The target is a nitroreductase family protein from Oceanispirochaeta.

Target sequence: MKFNQLVEMTRSCRRFDQKDLPQDFLDSLIEIARICPSARNSQPLKYITIDDQDFMSRLFPNLLWAGALKNWDGPETNERPKAYIAMILDKSISGNAAWDSGIVAQTLQLYAMEQGIGSCILGSFDKKKITELLELDDKHEIQFLIAFGYPLEKRVIVDVKEESDVKYYRDDNEVHYVPKRSVQSLLLRKI

Starting minibinder sequence: QSKLAEYFGQTIEELAEELEERVRTKPRYREMFEEQLSDGFTLDEILSGDDDNDDAPSAFFIDFE

In silico complex, binder last:
């Protein structure tokens, strides 16, 4: 698979097949995360891998899905993620990991999609409930969850119709469309 | 201005209006805020308090595509 094709396929996936993930998939995510670039090489992120079904059932009600989709409230029980990773800031190392969180999250999504595994970065959740559920102490702060599973939905990049109209949407066949700004609008100038 | 409002280039009021629509139309959004709304908090107040309050949900508008 060419890398640009991999990037194109790596769209947020929110409906998942219930097929089991590879046995060492979650461990391999940590190996990939370990070698990602980090600001000042400080490596302030820590991880919790989650694939226990009972735990995931308690986790799910605290998550918000696809805010721009007016008539869809997240995956049904038989379409829910097969695993998660929680990205945790260790505040004893750094007070902020915004750049690192983005670098690692995108790298993990690309790594998963290379194996045909879909993913979704979840930044909208009940932080208090998640902190309690994960038993995080004061030096540990949740940044993102990333959901994983084999995709049950088709996702397609499209050109924006109006420059300001960047919200994702679905059609009557449940195809998920992701508008992207034109190269012309992104490229300020060539020097 | 909160970090969330600065990130989106919108006011807290504008974000609260968007969140109100989601709460009105999406059961999981409604359920997430039900306790705070029943206690008399407005969505503006909930969004404004997220920077320094462990009782508030995290950022509610963070999606990636």
């Amino acid at each position: 698979m060419k890398f640009n094709q991999l990037v194109e396929m790596t769209r947020s996936c929110r409906r998942f097949d219930q097929k089991d993930l590879p046995q060492d998939f979650l461990d391999s995510l940590i190996e990939i995360a370990r070698i990602c670039p980090s600001a000042r090489n400080s490596q302030p992120l820590k991880y919790i891998t989650i694939d226990d079904q009972d735990f995931m059932s308690r986790l799910f009600p605290n998550l918000l899905w696809a805010g721009a989709l007016k008539n869809w409230d997240g995956p049904e029980t038989n379409e829910r993620p097969k695993a998660y990773i929680a990205m945790i800031l260790d505040k004893s190392i750094s007070g902020n990991a915004a750049w690192d969180s983005g670098i690692v999250a995108q790298t993990l999504q690309l790594y998963a999609m290379e194996q045909g595994i879909g993913s979704c970065i979840l930044g909208s959740f009940d932080k208090k409930k998640i902190t309690e559920l994960l038993e995080l102490d004061d030096k540990h702060e949740i940044q993102f969850l990333i959901a994983f599973g084999y995709p049950l939905e088709k996702r397609v990049i499209v050109d924006v119709k109006e420059e300001s109209d960047v919200k994702y949407y679905r059609d009557d066949n449940e195809v998920h469309y992701v508008p992207k700004r034109s190269v012309q609008s992104l490229l300020l100038r060539k020097i | 201005q909160s970090k969330l409002a600065e990130y989106f280039g919108q006011t807290i009021e504008e974000l609260a209006e968007e969140l109100e629509e989601r709460v009105r139309t999406k059961p999981r959004y409604r359920e997430m805020f039900e306790e705070q709304l029943s206690d008399g908090f407005t969505l503006d107040e909930i969004l404004s308090g997220d920077d320094d309050n462990d009782d508030a949900p995290s950022a509610f508008f963070i999606d990636f595509e």

All structures and binding changes described here are computational predictions, not experimental observations.

## Variant 1: R28Y and E65K

The R28Y/E65K variant is predicted to engage the target far less strongly than the starting design, which remains the working design. Binder R28, in helix 3, originally rests against target F60 and D73. The binder's C-terminal E65 forms a salt bridge with target R14 and a hydrogen bond with H176. A lysine there would face R14 with a like charge, a plausible cost, but the variant has no reliable modelled pose and the mutations cannot be judged separately.

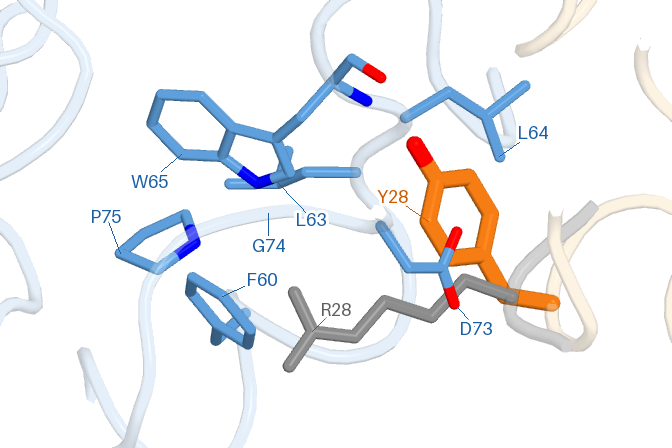
R28Y overlaid on the earlier pose near target F60, L64 and D73, with the old side chain gray, the new one orange and target residues blue. Only one of the repeated predictions is pictured each time, with dashes for its possible hydrogen bonds; the text counts only contacts that most of the models share.

## Variant 2: E21D and R28L

If E21D and R28L are engineered into the binder, the target is expected to find it a looser partner. In helix 2, the shorter D21 keeps the salt bridge to target K70. L28 still touches target D73 but loses the arginine's hydrogen bonds to it and the contact with target F60. Either change could be responsible, and neither is kept.

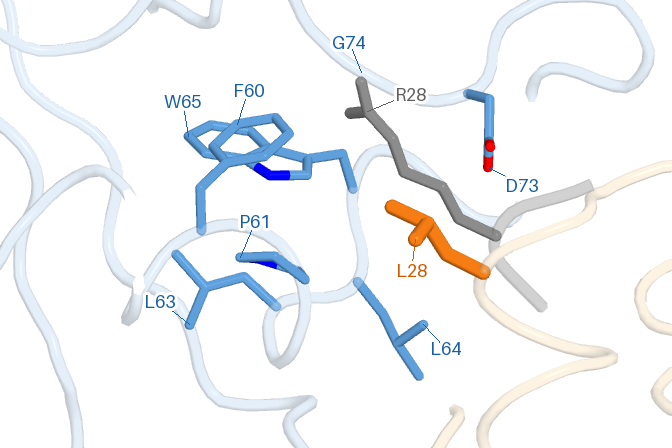
R28L beside target F60, L64 and D73.

## Variant 3: P27K

Variant P27K behaves in the model as an improved binder and becomes the working design. Proline at the start of helix 3 only leans against target D73, whereas lysine makes a backbone hydrogen bond to it. Proline has no amide hydrogen to donate, so the gain may come from freeing that backbone group. Binder I62 also gains a backbone pairing with target S124.

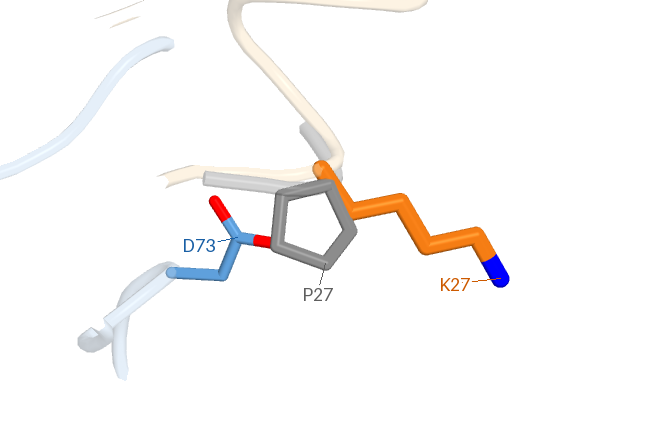
P27K beside target D73.

## Variant 4: E21D

The E21D variant is computed to engage the target less strongly than the working design and is dropped. Glutamate both lies against target K70 and forms a salt bridge with it, while aspartate, one methylene shorter, keeps only the bridge. Reach may therefore matter here, although the distant binder F61 also loses its backbone hydrogen bond to target S124.

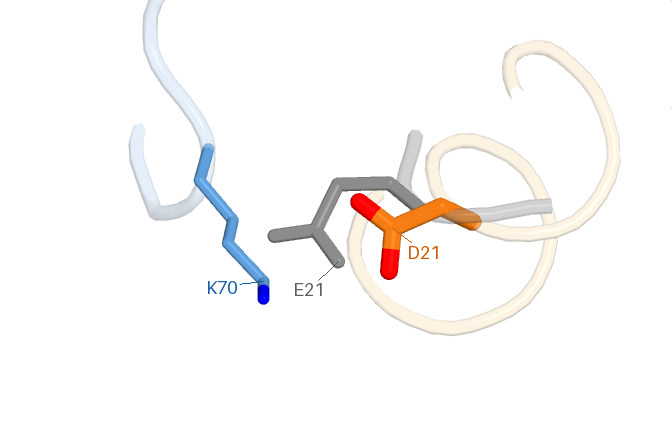
E21D beside target K70.

## Variant 5: F60N

With F60N in the binder, the target is predicted to find it a much looser partner, so F60 stays. This phenylalanine in the binder's C-terminal loop sits against target L64. Asparagine gives up that contact, and its backbone hydrogen bond to target S124 comes as binder F61 loses its own. A small polar side chain probably cannot replace the ring's hydrophobic cover of the leucine.

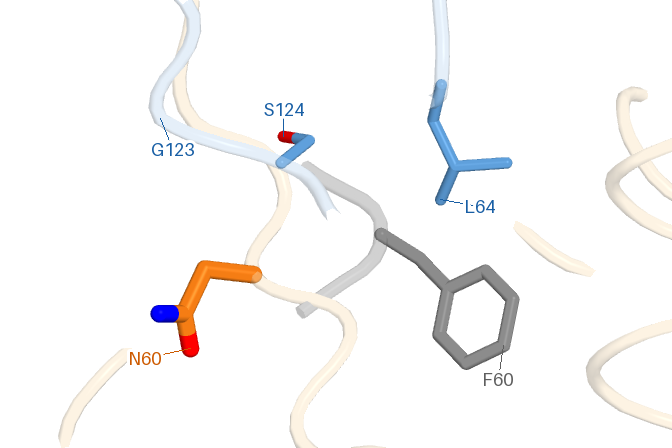
F60N near target L64, G123 and S124.

## Variant 6: Y29N, D51E and D54E

Variant Y29N/D51E/D54E is modelled as a severely compromised binder and is discarded. Before mutation, binder Y29 in helix 3 lies against target L64 and G67. In the binder's acidic loop, D51 only grazes target K127 and E141, and D54 has no lasting contact. Losing the aromatic ring is the likeliest cause, but the model cannot place the variant with confidence and no mutation is isolated.

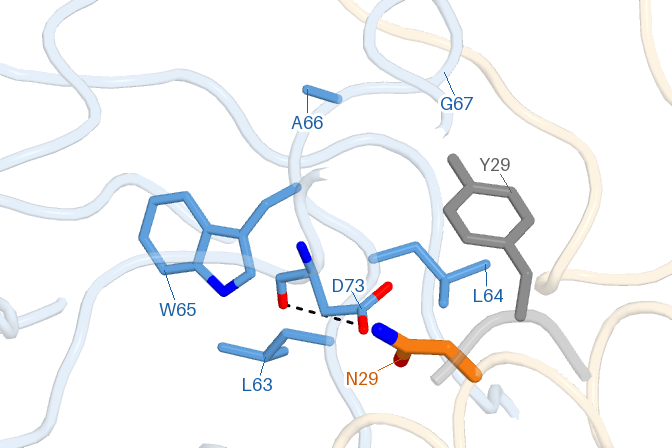
Y29N near target L64, W65, A66 and G67.

## Variant 7: E35R and D54N

The E35R/D54N variant is predicted to engage the target more strongly than the working design, and both mutations are carried forward. Binder E35, in helix 3, has a salt bridge to target K129 but sits near the like-charged D126. Arginine pairs with D126 instead. Where binder D54 has no stable contact, N54 settles against target T131 and E141 and hydrogen bonds to the backbone of D137 and H140.

Binder D39 also gains a salt bridge to target K128, and binder D52 and N53 gain backbone hydrogen bonds to target K91 and K127. Both mutations remove a negative charge near target acids, which plausibly helps, though their shares are unknown.

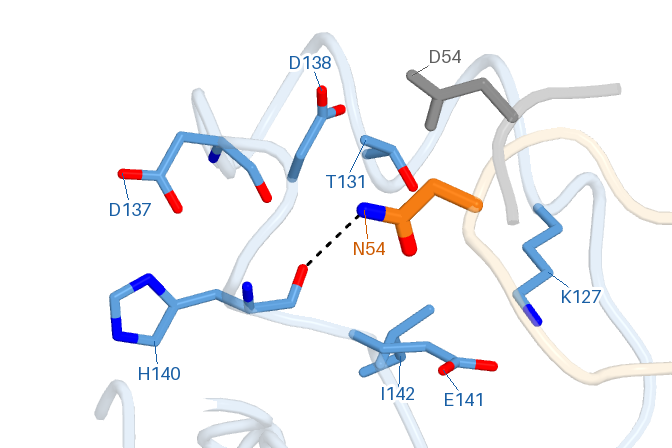
D54N among target T131, D137, H140 and E141.

## Variant 8: K26Y and D52N

If K26Y and D52N are introduced, the target is expected to find the binder a far looser partner, and neither is adopted. Binder K26, in the loop before helix 3, hydrogen bonds to the backbone of target W65, A66, L69 and W72. A lysine's ammonium group suits such a cluster of carbonyls in a way tyrosine probably cannot. Binder D52 bonds to target K91 through its backbone, which asparagine could in principle preserve. Suspicion falls on K26Y, but there is no trustworthy pose to check.

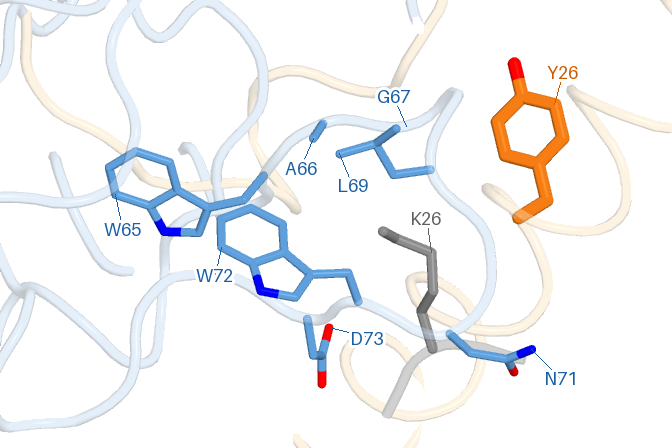
K26Y overlaid on the earlier pose near target W65, A66, L69 and W72.

## Variant 9: Y29F

Variant Y29F behaves in the model as roughly equivalent to the working design, which keeps Y29. Phenylalanine meets target L64 and G67 just as tyrosine does, suggesting that the ring does the work and the hydroxyl is dispensable.

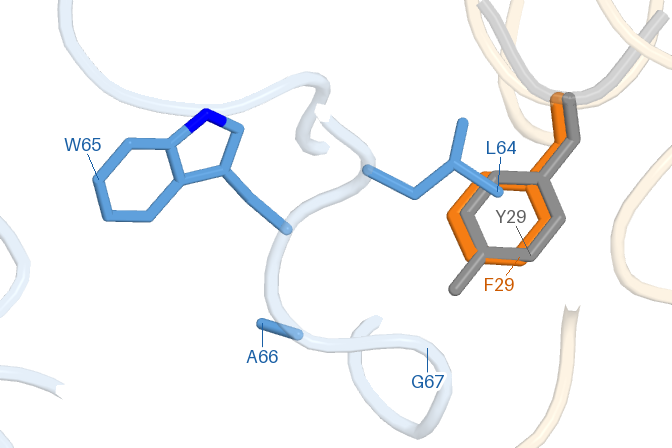
Y29F beside target L64 and G67.

## Variant 10: K26E and I62F

The K26E/I62F variant is computed to engage the target much less strongly than the working design and is set aside. E26 loses the lysine's hydrogen bonds to the target's W65–W72 loop, touching K70 and N71 and bonding to the N71 backbone instead. Binder K27 also loses its bond to target D73. In the C-terminal loop, F62 retains the isoleucine's contacts with target G123 and S124 and adds one with F144. The charge reversal looks the more likely culprit, since a carboxylate cannot donate hydrogen bonds to carbonyls, but I62F is not tested alone.

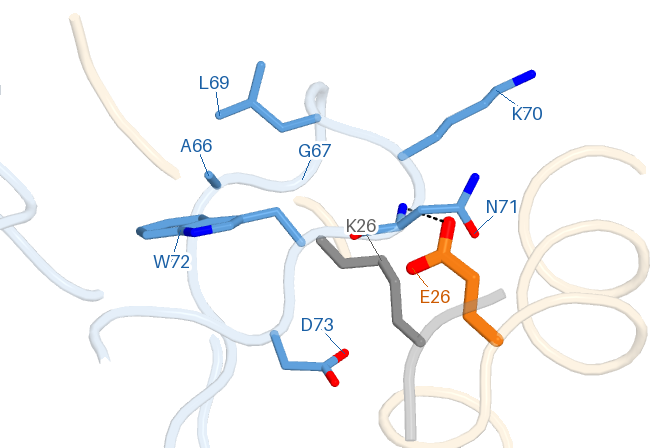
K26E near target L69, K70, N71 and W72.

## Variant 11: D51Q

Given D51Q, the target is predicted to find the binder an essentially unchanged partner, and D51 is retained. Both side chains only brush target K127 and E141, so the charge at this loop position seems to matter little in this design.

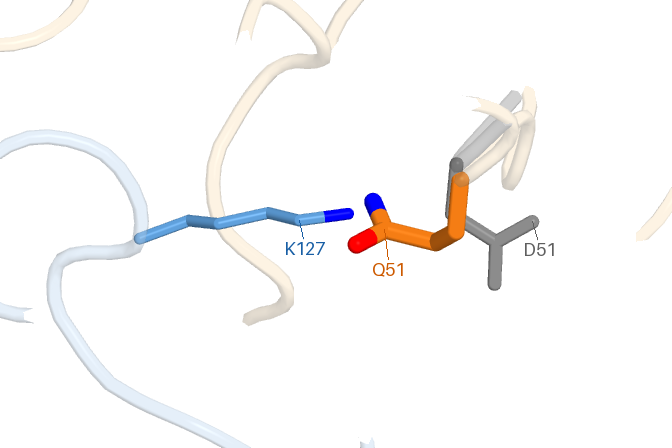
D51Q near target K127.

## Variant 12: K26F, M32W and D52R

Variant K26F/M32W/D52R is modelled as a badly compromised binder and is not kept. Phenylalanine cannot supply the hydrogen bonds that binder K26 gives the target loop. Tryptophan may crowd the spot where binder M32, in helix 3, meets target L64, F125 and D126, and R52 could bring a positive charge near target K91. No dependable pose emerges to distinguish these explanations.

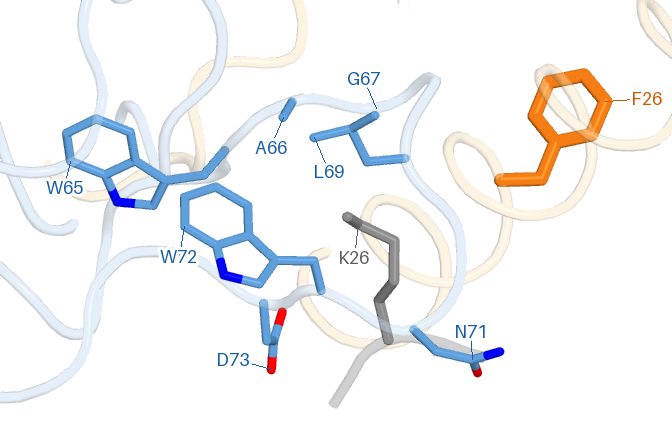
K26F overlaid on the earlier pose near target W65, A66, L69 and W72.

## Variant 13: K27R

The K27R variant is predicted to engage the target about as strongly as the working design, so K27 stays. Arginine makes the same backbone hydrogen bond to target D73, consistent with the main chain being what counts here.

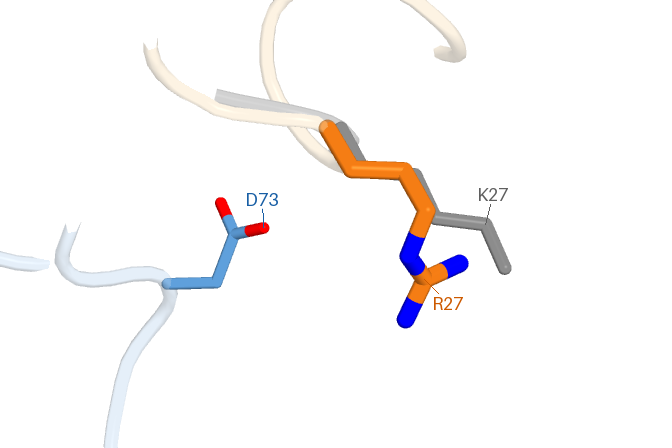
K27R beside target D73.

## Variant 14: R28A, M32I and A59Q

If R28A, M32I and A59Q are built in, the target is expected to find the binder a tighter partner, and all three join the working design. A28 gives up the arginine's contacts with target F60 and D73 but also removes a positive charge near target R80. I32 keeps contact with target L64 and D126 and trades F125 for N62, to which binder R35 now hydrogen bonds. In the C-terminal loop, A59 hardly touches the target, whereas Q59 makes backbone hydrogen bonds with S124 and F125.

The gain cannot be assigned to one mutation, but R28 is evidently dispensable in this combination.

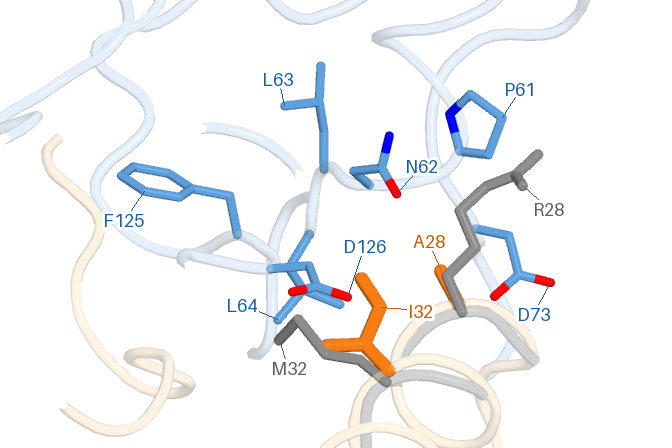
M32I and R28A near target N62, L64, D73, F125 and D126.

## Variant 15: N53T

Variant N53T is computed to behave much like the working design and is not adopted. Threonine keeps this loop position's backbone hydrogen bond to target K127 and loses the one to E141, apparently at little cost.

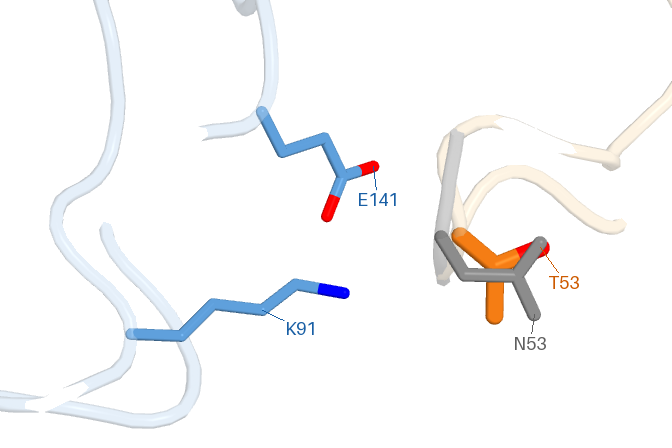
N53T near target K91 and E141.

## What the target wants

The best design overall is variant 14, carrying P27K, R28A, M32I, E35R, D54N and A59Q. It is predicted to bind far better than the starting design, with a confidently modelled interface.

Final sequence: QSKLAEYFGQTIEELAEELEERVRTKKAYREIFERQLSDGFTLDEILSGDDDNNDAPSQFFIDFE

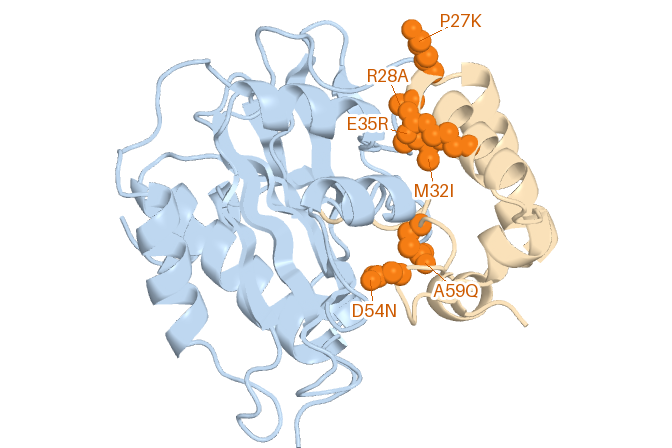
The final complex, with the target pale blue, the binder pale orange and the side chains that differ from the start as orange spheres.

The predictions favor a lysine at binder position 26 to bond with the backbone of the target's W65–W72 loop. Every variant replacing it fares far worse, though each carries other mutations too. Nearby, they favor glutamate over aspartate at 21, facing target K70, and a backbone amide at 27 for target D73. Around target L64, they favor hydrophobic cover from the binder: an aromatic ring at 29, phenylalanine at 60 and an aliphatic residue such as isoleucine at 32.

Binder R35, facing target D126, and neutral N54, beside target E141, are favored as a pair, while binder positions 51 and 53 tolerate the polar swaps tried. The binder's tail holds target S124 and F125 largely through backbone bonds. It ends with F64 against target I121 and F144 and E65 paired with target R14, though neither residue is tested alone.

The changes to avoid, on these predictions, are aromatic or acidic residues at 26, a return to proline at 27, small polar replacements for the rings at 29 and 60, and probably a positive charge at 65.